Single changes to a nanobody against a DUF2190 family protein

The target, a DUF2190 family protein, has the sequence: MAKNYAQDGKTIPLVNSGATDIQSGDPVVVGKLIAVAITDIPAGDTGDGFTEGVFLLPKVSADAVTAGAQVYLKDGKIQTDETDAVAAGIAWEDAPANTTVVEVKINV

The starting nanobody, numbered sequentially along the chain like the target, is: DVQLQASGGGSVQAGGSLRLSCVASQNLLRFNILGWYRQVPGSQRERVALISGKLVDYAGSVEGRFTISRDNAKNSIYLQMNNLKPEDSAVYYCRARDDDAYWGQGTQVTVSS

The two are predicted to dock like this:
């Protein structure tokens, strides 16, 4: 093992510096990537988030997404528009317009 | 290896109800996403209902009539189907997903008018 190895990078610390609690399963922006909260994280606390895997995440209802499309996270929801959003990963299944969730392989 | 056993299908008259069950061979907490899909011969398998943590989603055609639920102690996923219509006739498959997807063998639902 390389002397500078720290971990596999499958999780990242999540500092909840906001005013509201983060709930387990919530997508959270961490700089240029997203994480999915492993546990509930009260305001002011630190928890952990997954950095890889396929997760069901909230989606902007109007957006139609096809499997394999690049998707983005903004204001707690997945969208197709990259504007003011963070790259979330790749849609893992079709999610038609007027549906409110999408499966995403995160950070790919 | 993950095994899912779906049951509870059958024949009912329009307006009737059925409750589908799916028993997993592994602890349901392993999986990020649980759900039910259905397929009519010659068509693509379509999403019916998904549950992931507090998120629950339904296809528009079943919303208000179908309810997905889970019982972690019994490693079971359920689909309560009320006010059934002939167009609900299909083979119903449960699915559990972590990084991979695992499918049940299916259970036939037939709704006669």
């Amino acid at each position: 093992m390389a002397k500078n190895y720290a971990q596999d990078g499958k999780t990242i610390p999540l500092v909840n510096s906001g005013a509201t609690d983060i709930q387990s399963g919530d997508p959270v922006v961490v700089g240029k990537l997203i994480a999915v909260a492993i546990t509930d994280i009260p305001a002011g606390d630190t928890g952990d988030g997954f950095t890889e895997g396929v997760f069901l995440l909230p989606k902007v209802s109007a957006d139609a997404v096809t499997a394999g499309a690049q998707v983005y996270l903004k204001d707690g929801k997945i969208q197709t528009d990259e504007t003011d959003a963070v790259a979330a990963g790749i849609a893992w299944e079709d999610a038609p317009a007027n549906t409110t969730v999408v499966e995403v392989k995160i950070n790919v | 290896d993950v095994q899912l056993q779906a049951s509870g299908g059958g024949s009912v008259q329009a307006g009737g109800s059925l409750r589908l069950s799916c028993v997993a061979s592994q602890n349901l907490l392993r999986f990020n996403i649980l759900g039910w899909y259905r397929q009519v011969p010659g068509s693509q398998r379509e999403r019916v209902a998904l549950i992931s943590g507090k998120l629950v989603d339904y296809a528009g055609s079943v919303e208000g009539r179908f309810t997905i639920s889970r019982d972690n102690a019994k490693n079971s996923i359920y689909l309560q189907m009320n006010n059934l219509k002939p167009e609900d006739s299909a083979v119903y498959y449960c699915r559990a997903r972590d990084d991979d997807a695992y499918w049940g063998q299916g259970t036939q639902v037939t709704v006669s008018s």

All structures and outcomes are computed rather than measured, with effects on binding inferred from the scoring of predicted interfaces.

The first mutant carries N32F in CDR1 of the binder, where the asparagine hydrogen-bonds to the backbone of target V54 and rests against target F55. It is inferior by the score to the parent sequence, here the starting design. No reliable binding mode is predicted, possibly because phenylalanine cannot make the hydrogen bond.

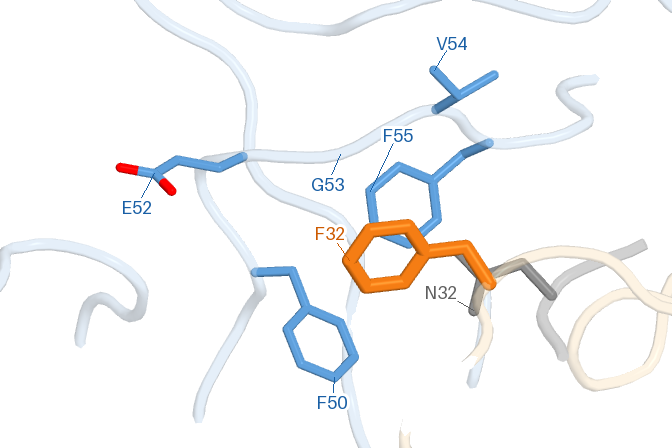
N32F beside target V54 and F55, with the old side chain gray, the new one orange and target residues blue. Here and below, any dashes link polar atoms that lie close in one sampled model; the discussion ignores those that don't recur across predictions.

S52Y replaces a CDR2 serine that lies against target L56. The score falls below that of the parent sequence. The complex cannot be modelled with confidence, and a tyrosine ring may be too large for the space the serine occupies.

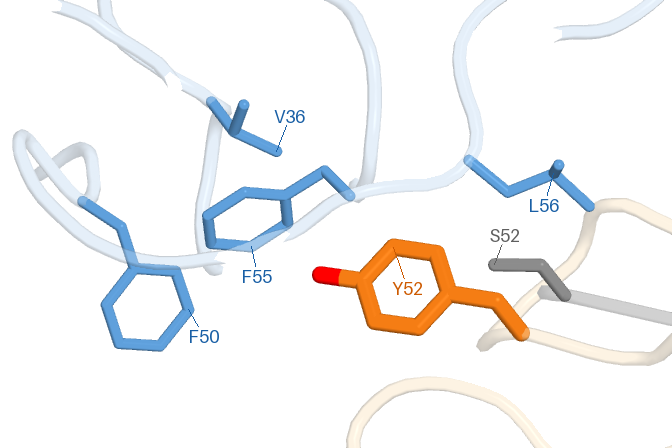
S52Y with target V36, F50, F55 and L56.

In CDR3, D98P changes an aspartate that only grazes target V54. This mutant also scores as inferior and has no dependable placement on the target. So little contact is at stake that the likelier cause is proline's restriction of the loop backbone.

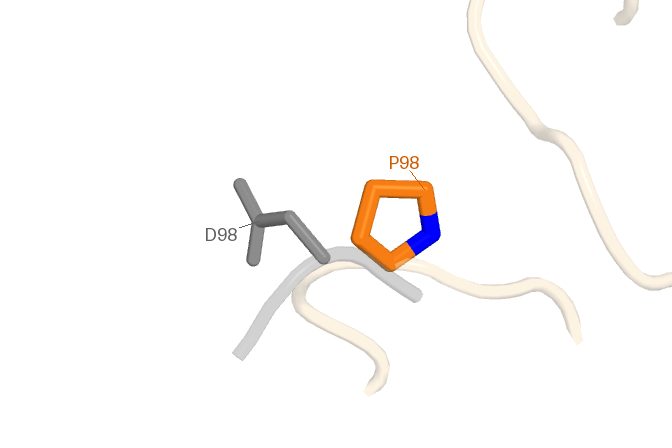
D98P, with no target residue near enough to be drawn.

Binder L55, in CDR2, sits against target L56, L57 and V101, and L55V shortens it. By the score, the parent sequence remains superior. The mutant's orientation is uncertain, and valine, though still hydrophobic, probably lacks the reach to cover this patch.

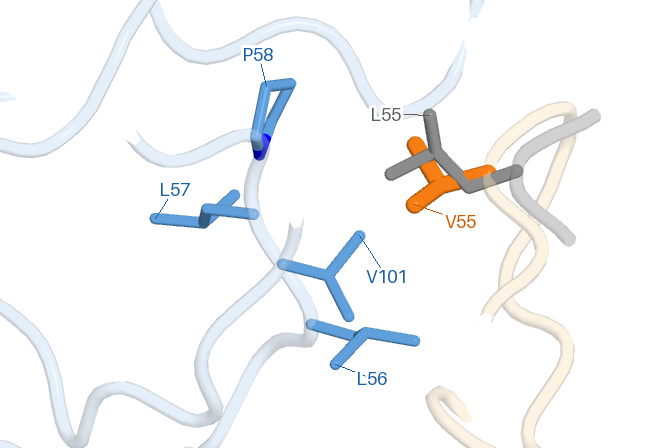
L55V with target L56, L57, P58 and V101.

N32V puts a small hydrophobic residue in place of the asparagine that contacts target V54 and F55. The result is inferior, again without a trustworthy model of the complex. Since valine is close to asparagine in size, the missing amide is a better explanation than bulk.

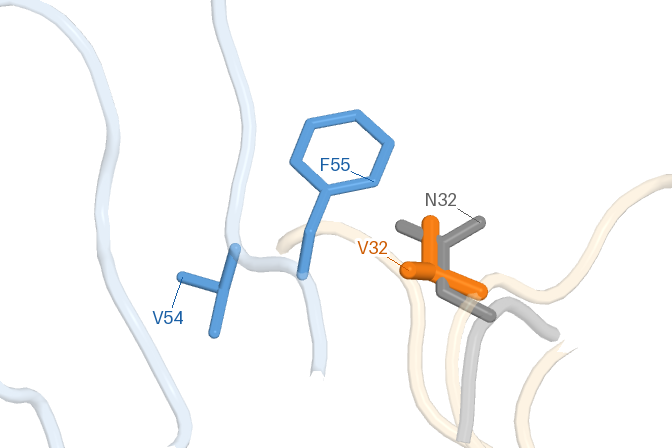
N32V with target V54 and F55.

S52I offers target L56 an aliphatic neighbor in place of the binder's serine. The score puts it behind the parent sequence, and its position on the target is unresolved. Pairing two hydrophobic side chains apparently does not help where room is short.

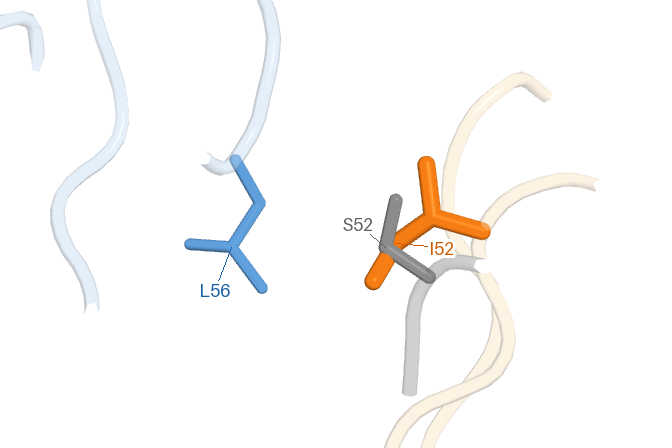
S52I with target L56.

S52N exchanges the same serine, next to target L56, for another polar residue. It too is inferior by the score and yields no credible complex. Aromatic, aliphatic and polar replacements share a larger size, which suggests that this position needs to stay small.

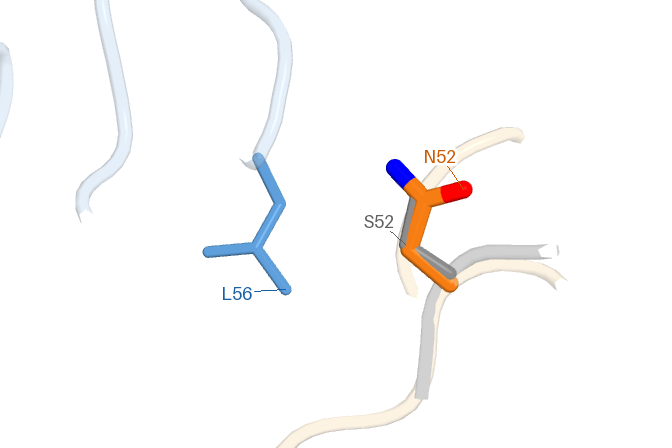
S52N with target L56.

L50A trims a CDR2 leucine that presses on target L56. The mutant is superior by the score and becomes the parent sequence. Alanine makes only marginal contact with L56, and binder L55 loses touch with target L57, but framework R47 gains a salt bridge to target E93. Removing bulk may let the nanobody settle in a way that favors this charge pair.

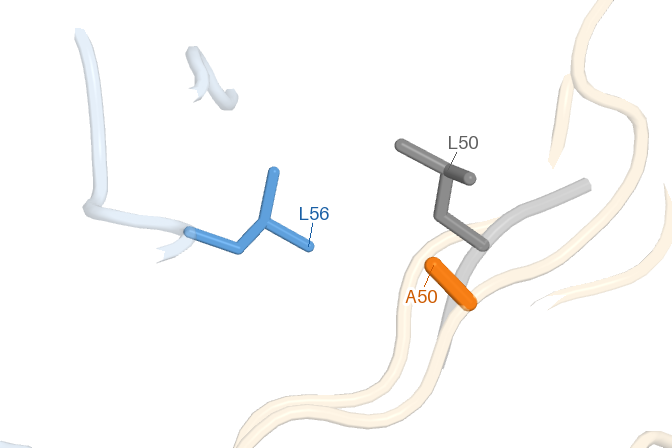
L50A with target L56.

On the L50A background, D99Y replaces a CDR3 aspartate that brushes target G53 and V54. The score drops steeply, and no convincing complex is predicted. The faint original contacts do not explain so large a loss, although the charge or the loop's shape may matter.

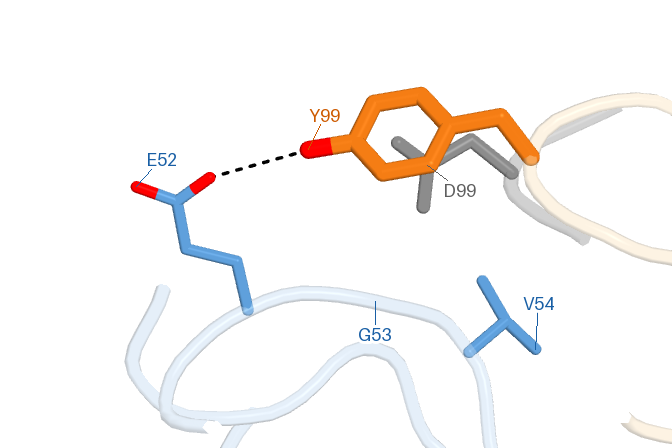
D99Y with target E52, G53 and V54.

N32Y substitutes tyrosine for the asparagine bonded to the backbone of target V54. It is far inferior to the parent sequence, and its binding mode is undetermined. Tyrosine can donate a hydrogen bond, but its hydroxyl probably lies too far out to stand in for the amide.

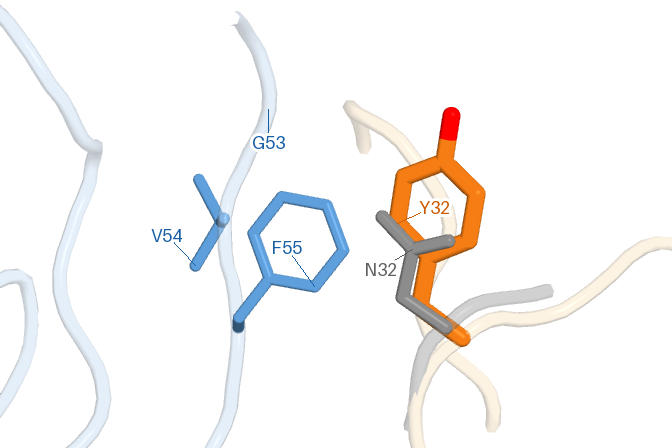
N32Y with target G53, V54 and F55.

R97Y alters a CDR3 arginine that lies along target V54 and forms a salt bridge with target E103. By the score, this mutant trails by a wide margin. The model cannot place it reliably, plausibly because tyrosine offers a packing surface but no positive charge.

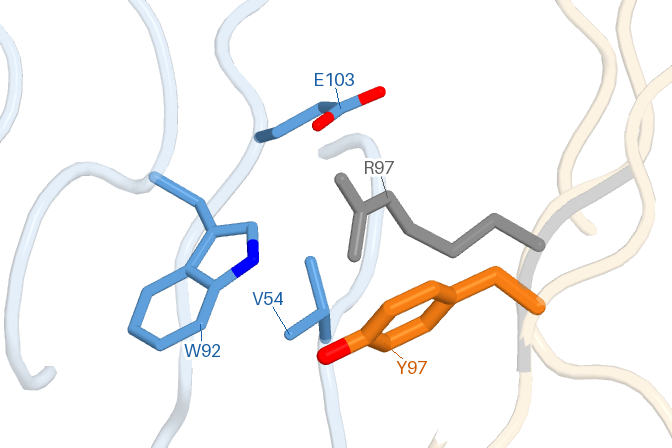
R97Y with target V54, W92 and E103.

R97I gives the same position, which contacts target V54 and E103, a purely hydrophobic side chain. The outcome is again much inferior, with no well-defined complex. Both replacements remove the salt bridge, so nonpolar contact with V54 alone seems insufficient.

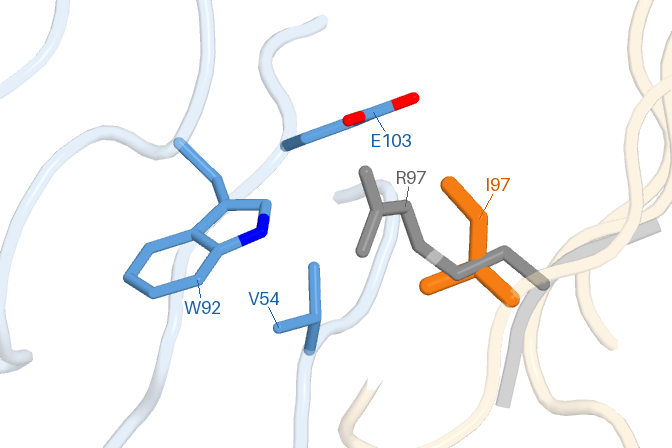
R97I with target V54, W92 and E103.

N32M introduces a flexible side chain where asparagine meets target V54 and F55. The parent sequence is far superior by the score. The mutant has no dependable binding geometry, suggesting that flexibility cannot make up for a lost hydrogen-bond donor.

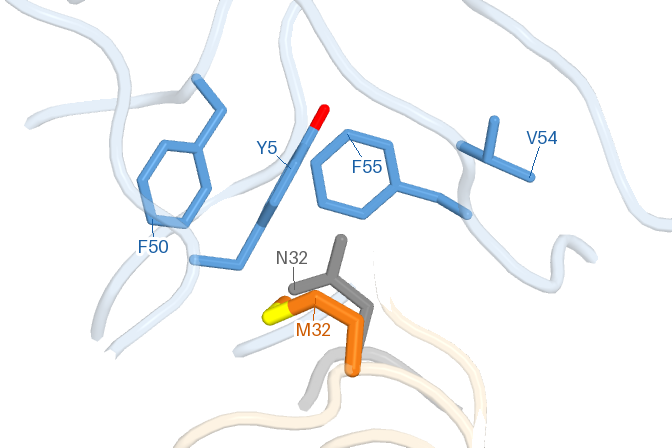
N32M with target Y5, F50, V54 and F55.

D57E lengthens a CDR2 aspartate that hydrogen-bonds to target T100 and rests on target V101. The change is inferior by the score and is not kept. Glutamate preserves both interactions, and binder L55 even regains target L57, so the contacts do not account for the decline.

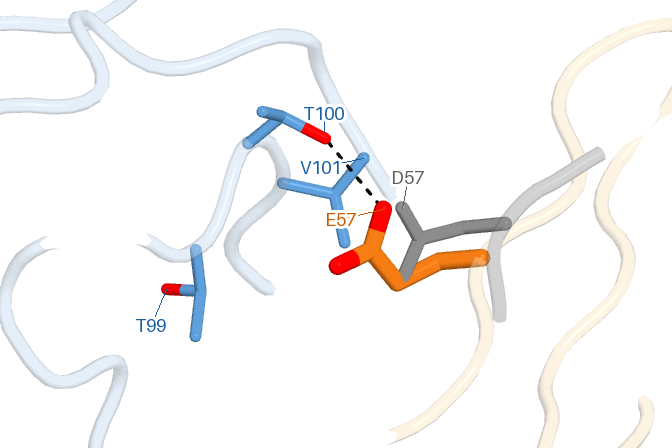
D57E with target T99, T100 and V101.

N32I places a branched hydrophobic residue at the asparagine's site beside target V54 and F55. The mutant scores far below the parent sequence, and the predicted complex is unreliable. Like valine, isoleucine has no polar group to offer the target backbone.

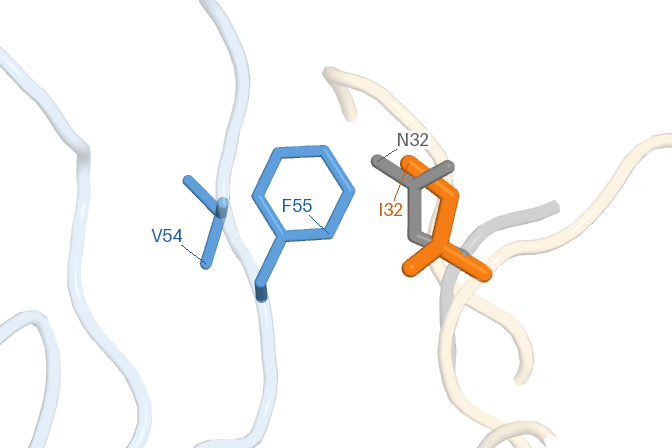
N32I with target V54 and F55.

N32L keeps roughly the shape of the asparagine that bonds to target V54 but makes it nonpolar. It is markedly inferior by the score and lacks a trustworthy placement. The similar shape makes this the clearest sign that the amide itself matters.

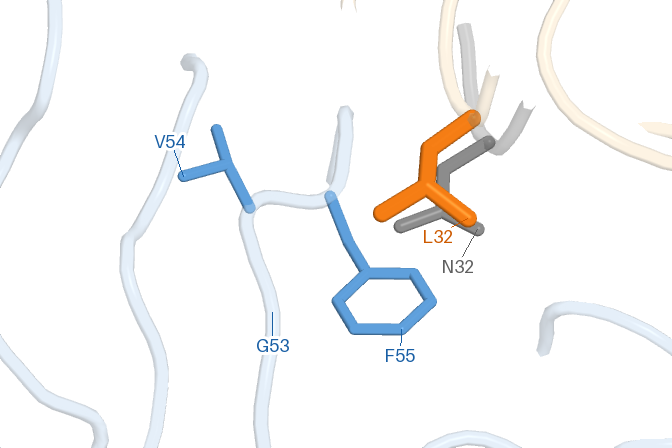
N32L with target G53, V54 and F55.

R95V removes a CDR3 arginine that forms a salt bridge with target E103. A large fall in the score follows, and the binding mode is left uncertain. Short, neutral valine cannot pair with the glutamate, and binder R97 apparently does not compensate.

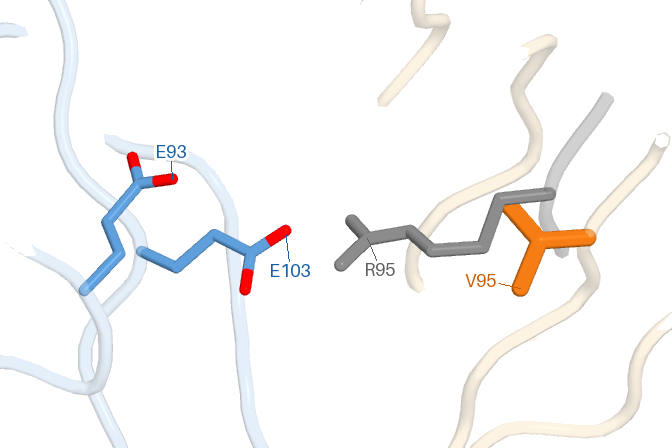
R95V with target E93 and E103.

I33F enlarges a CDR1 isoleucine that nestles against target V54, F55, L56 and E103. This mutant is far inferior to the parent sequence. No credible complex emerges, probably because a rigid ring does not fit such a closely surrounded site.

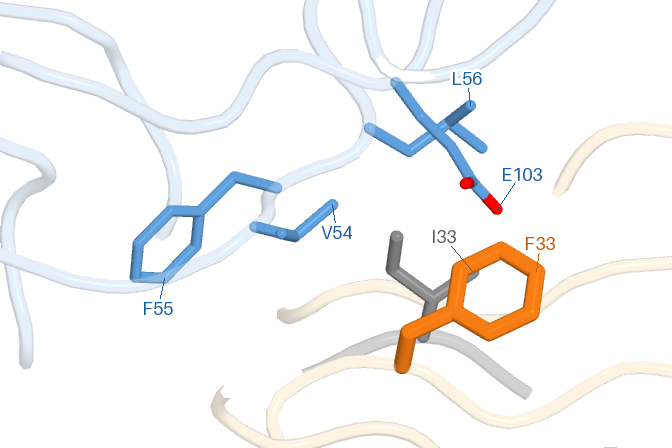
I33F with target V54, F55, L56 and E103.

D98W replaces the CDR3 aspartate that lightly touches target V54. The mutant is far superior by the score and becomes the parent sequence. W98 forms a backbone-to-backbone hydrogen bond with V54. In CDR2, binder S52 gains a hydrogen bond to the backbone of target L56, while binder K54 gains a main-chain hydrogen bond with target S24 and packs against target D40. Hydrogen bonds from binder Y37 to target E93 and from binder K54 to target Q23 are lost. Because the new bond at position 98 uses the main chain, tryptophan may act by favoring a loop conformation that reseats the binder, which proline might not allow.

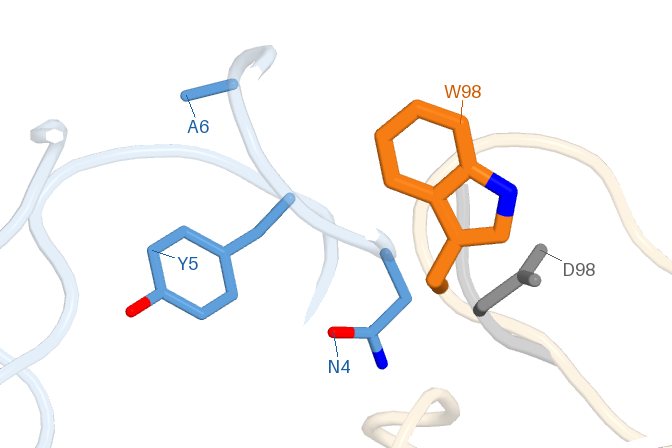
D98W with target N4, Y5 and A6.

The best design combines L50A and D98W, is far superior by the score to the starting nanobody, and has a confidently predicted interface. Its sequence is: DVQLQASGGGSVQAGGSLRLSCVASQNLLRFNILGWYRQVPGSQRERVAAISGKLVDYAGSVEGRFTISRDNAKNSIYLQMNNLKPEDSAVYYCRARWDDAYWGQGTQVTVSS

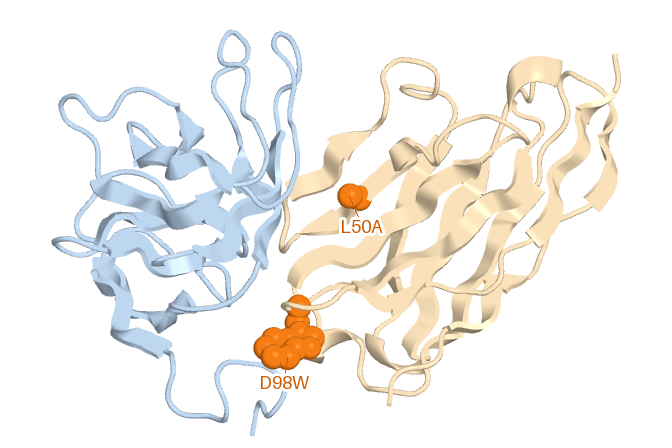
The final complex, with the target pale blue, the binder pale orange and the side chains that differ from the start as orange spheres.

The predictions favor a binder that combines hydrogen bonds to the backbone of the target's V54–L56 strand with closely fitted hydrophobic packing. At the binder's position 32 they favor the asparagine amide over every hydrophobic or aromatic residue tried. Position 52 appears to need a small residue such as serine, and position 98 does best with tryptophan, its main chain bonded to target V54. Binder I33 covers target V54, F55 and L56, and binder L55 spans target L56, L57, P58 and V101. Both suit aliphatic side chains of their present size, whereas position 50 does better with alanine than with leucine.

Around this core, the models favor complementary charges. Binder R47, R95 and R97 meet target E103, with R47 also reaching target E93, while binder K54 pairs with target D40 and binder D99 with target K105. Of these, R95, R97 and D99 were tested, and each is preferred to its neutral replacements. The changes predicted to be unfavorable are those that trade these charges or the N32 amide for hydrophobic bulk, enlarge position 33 or 52, shorten L55, lengthen D57 or put proline at position 98.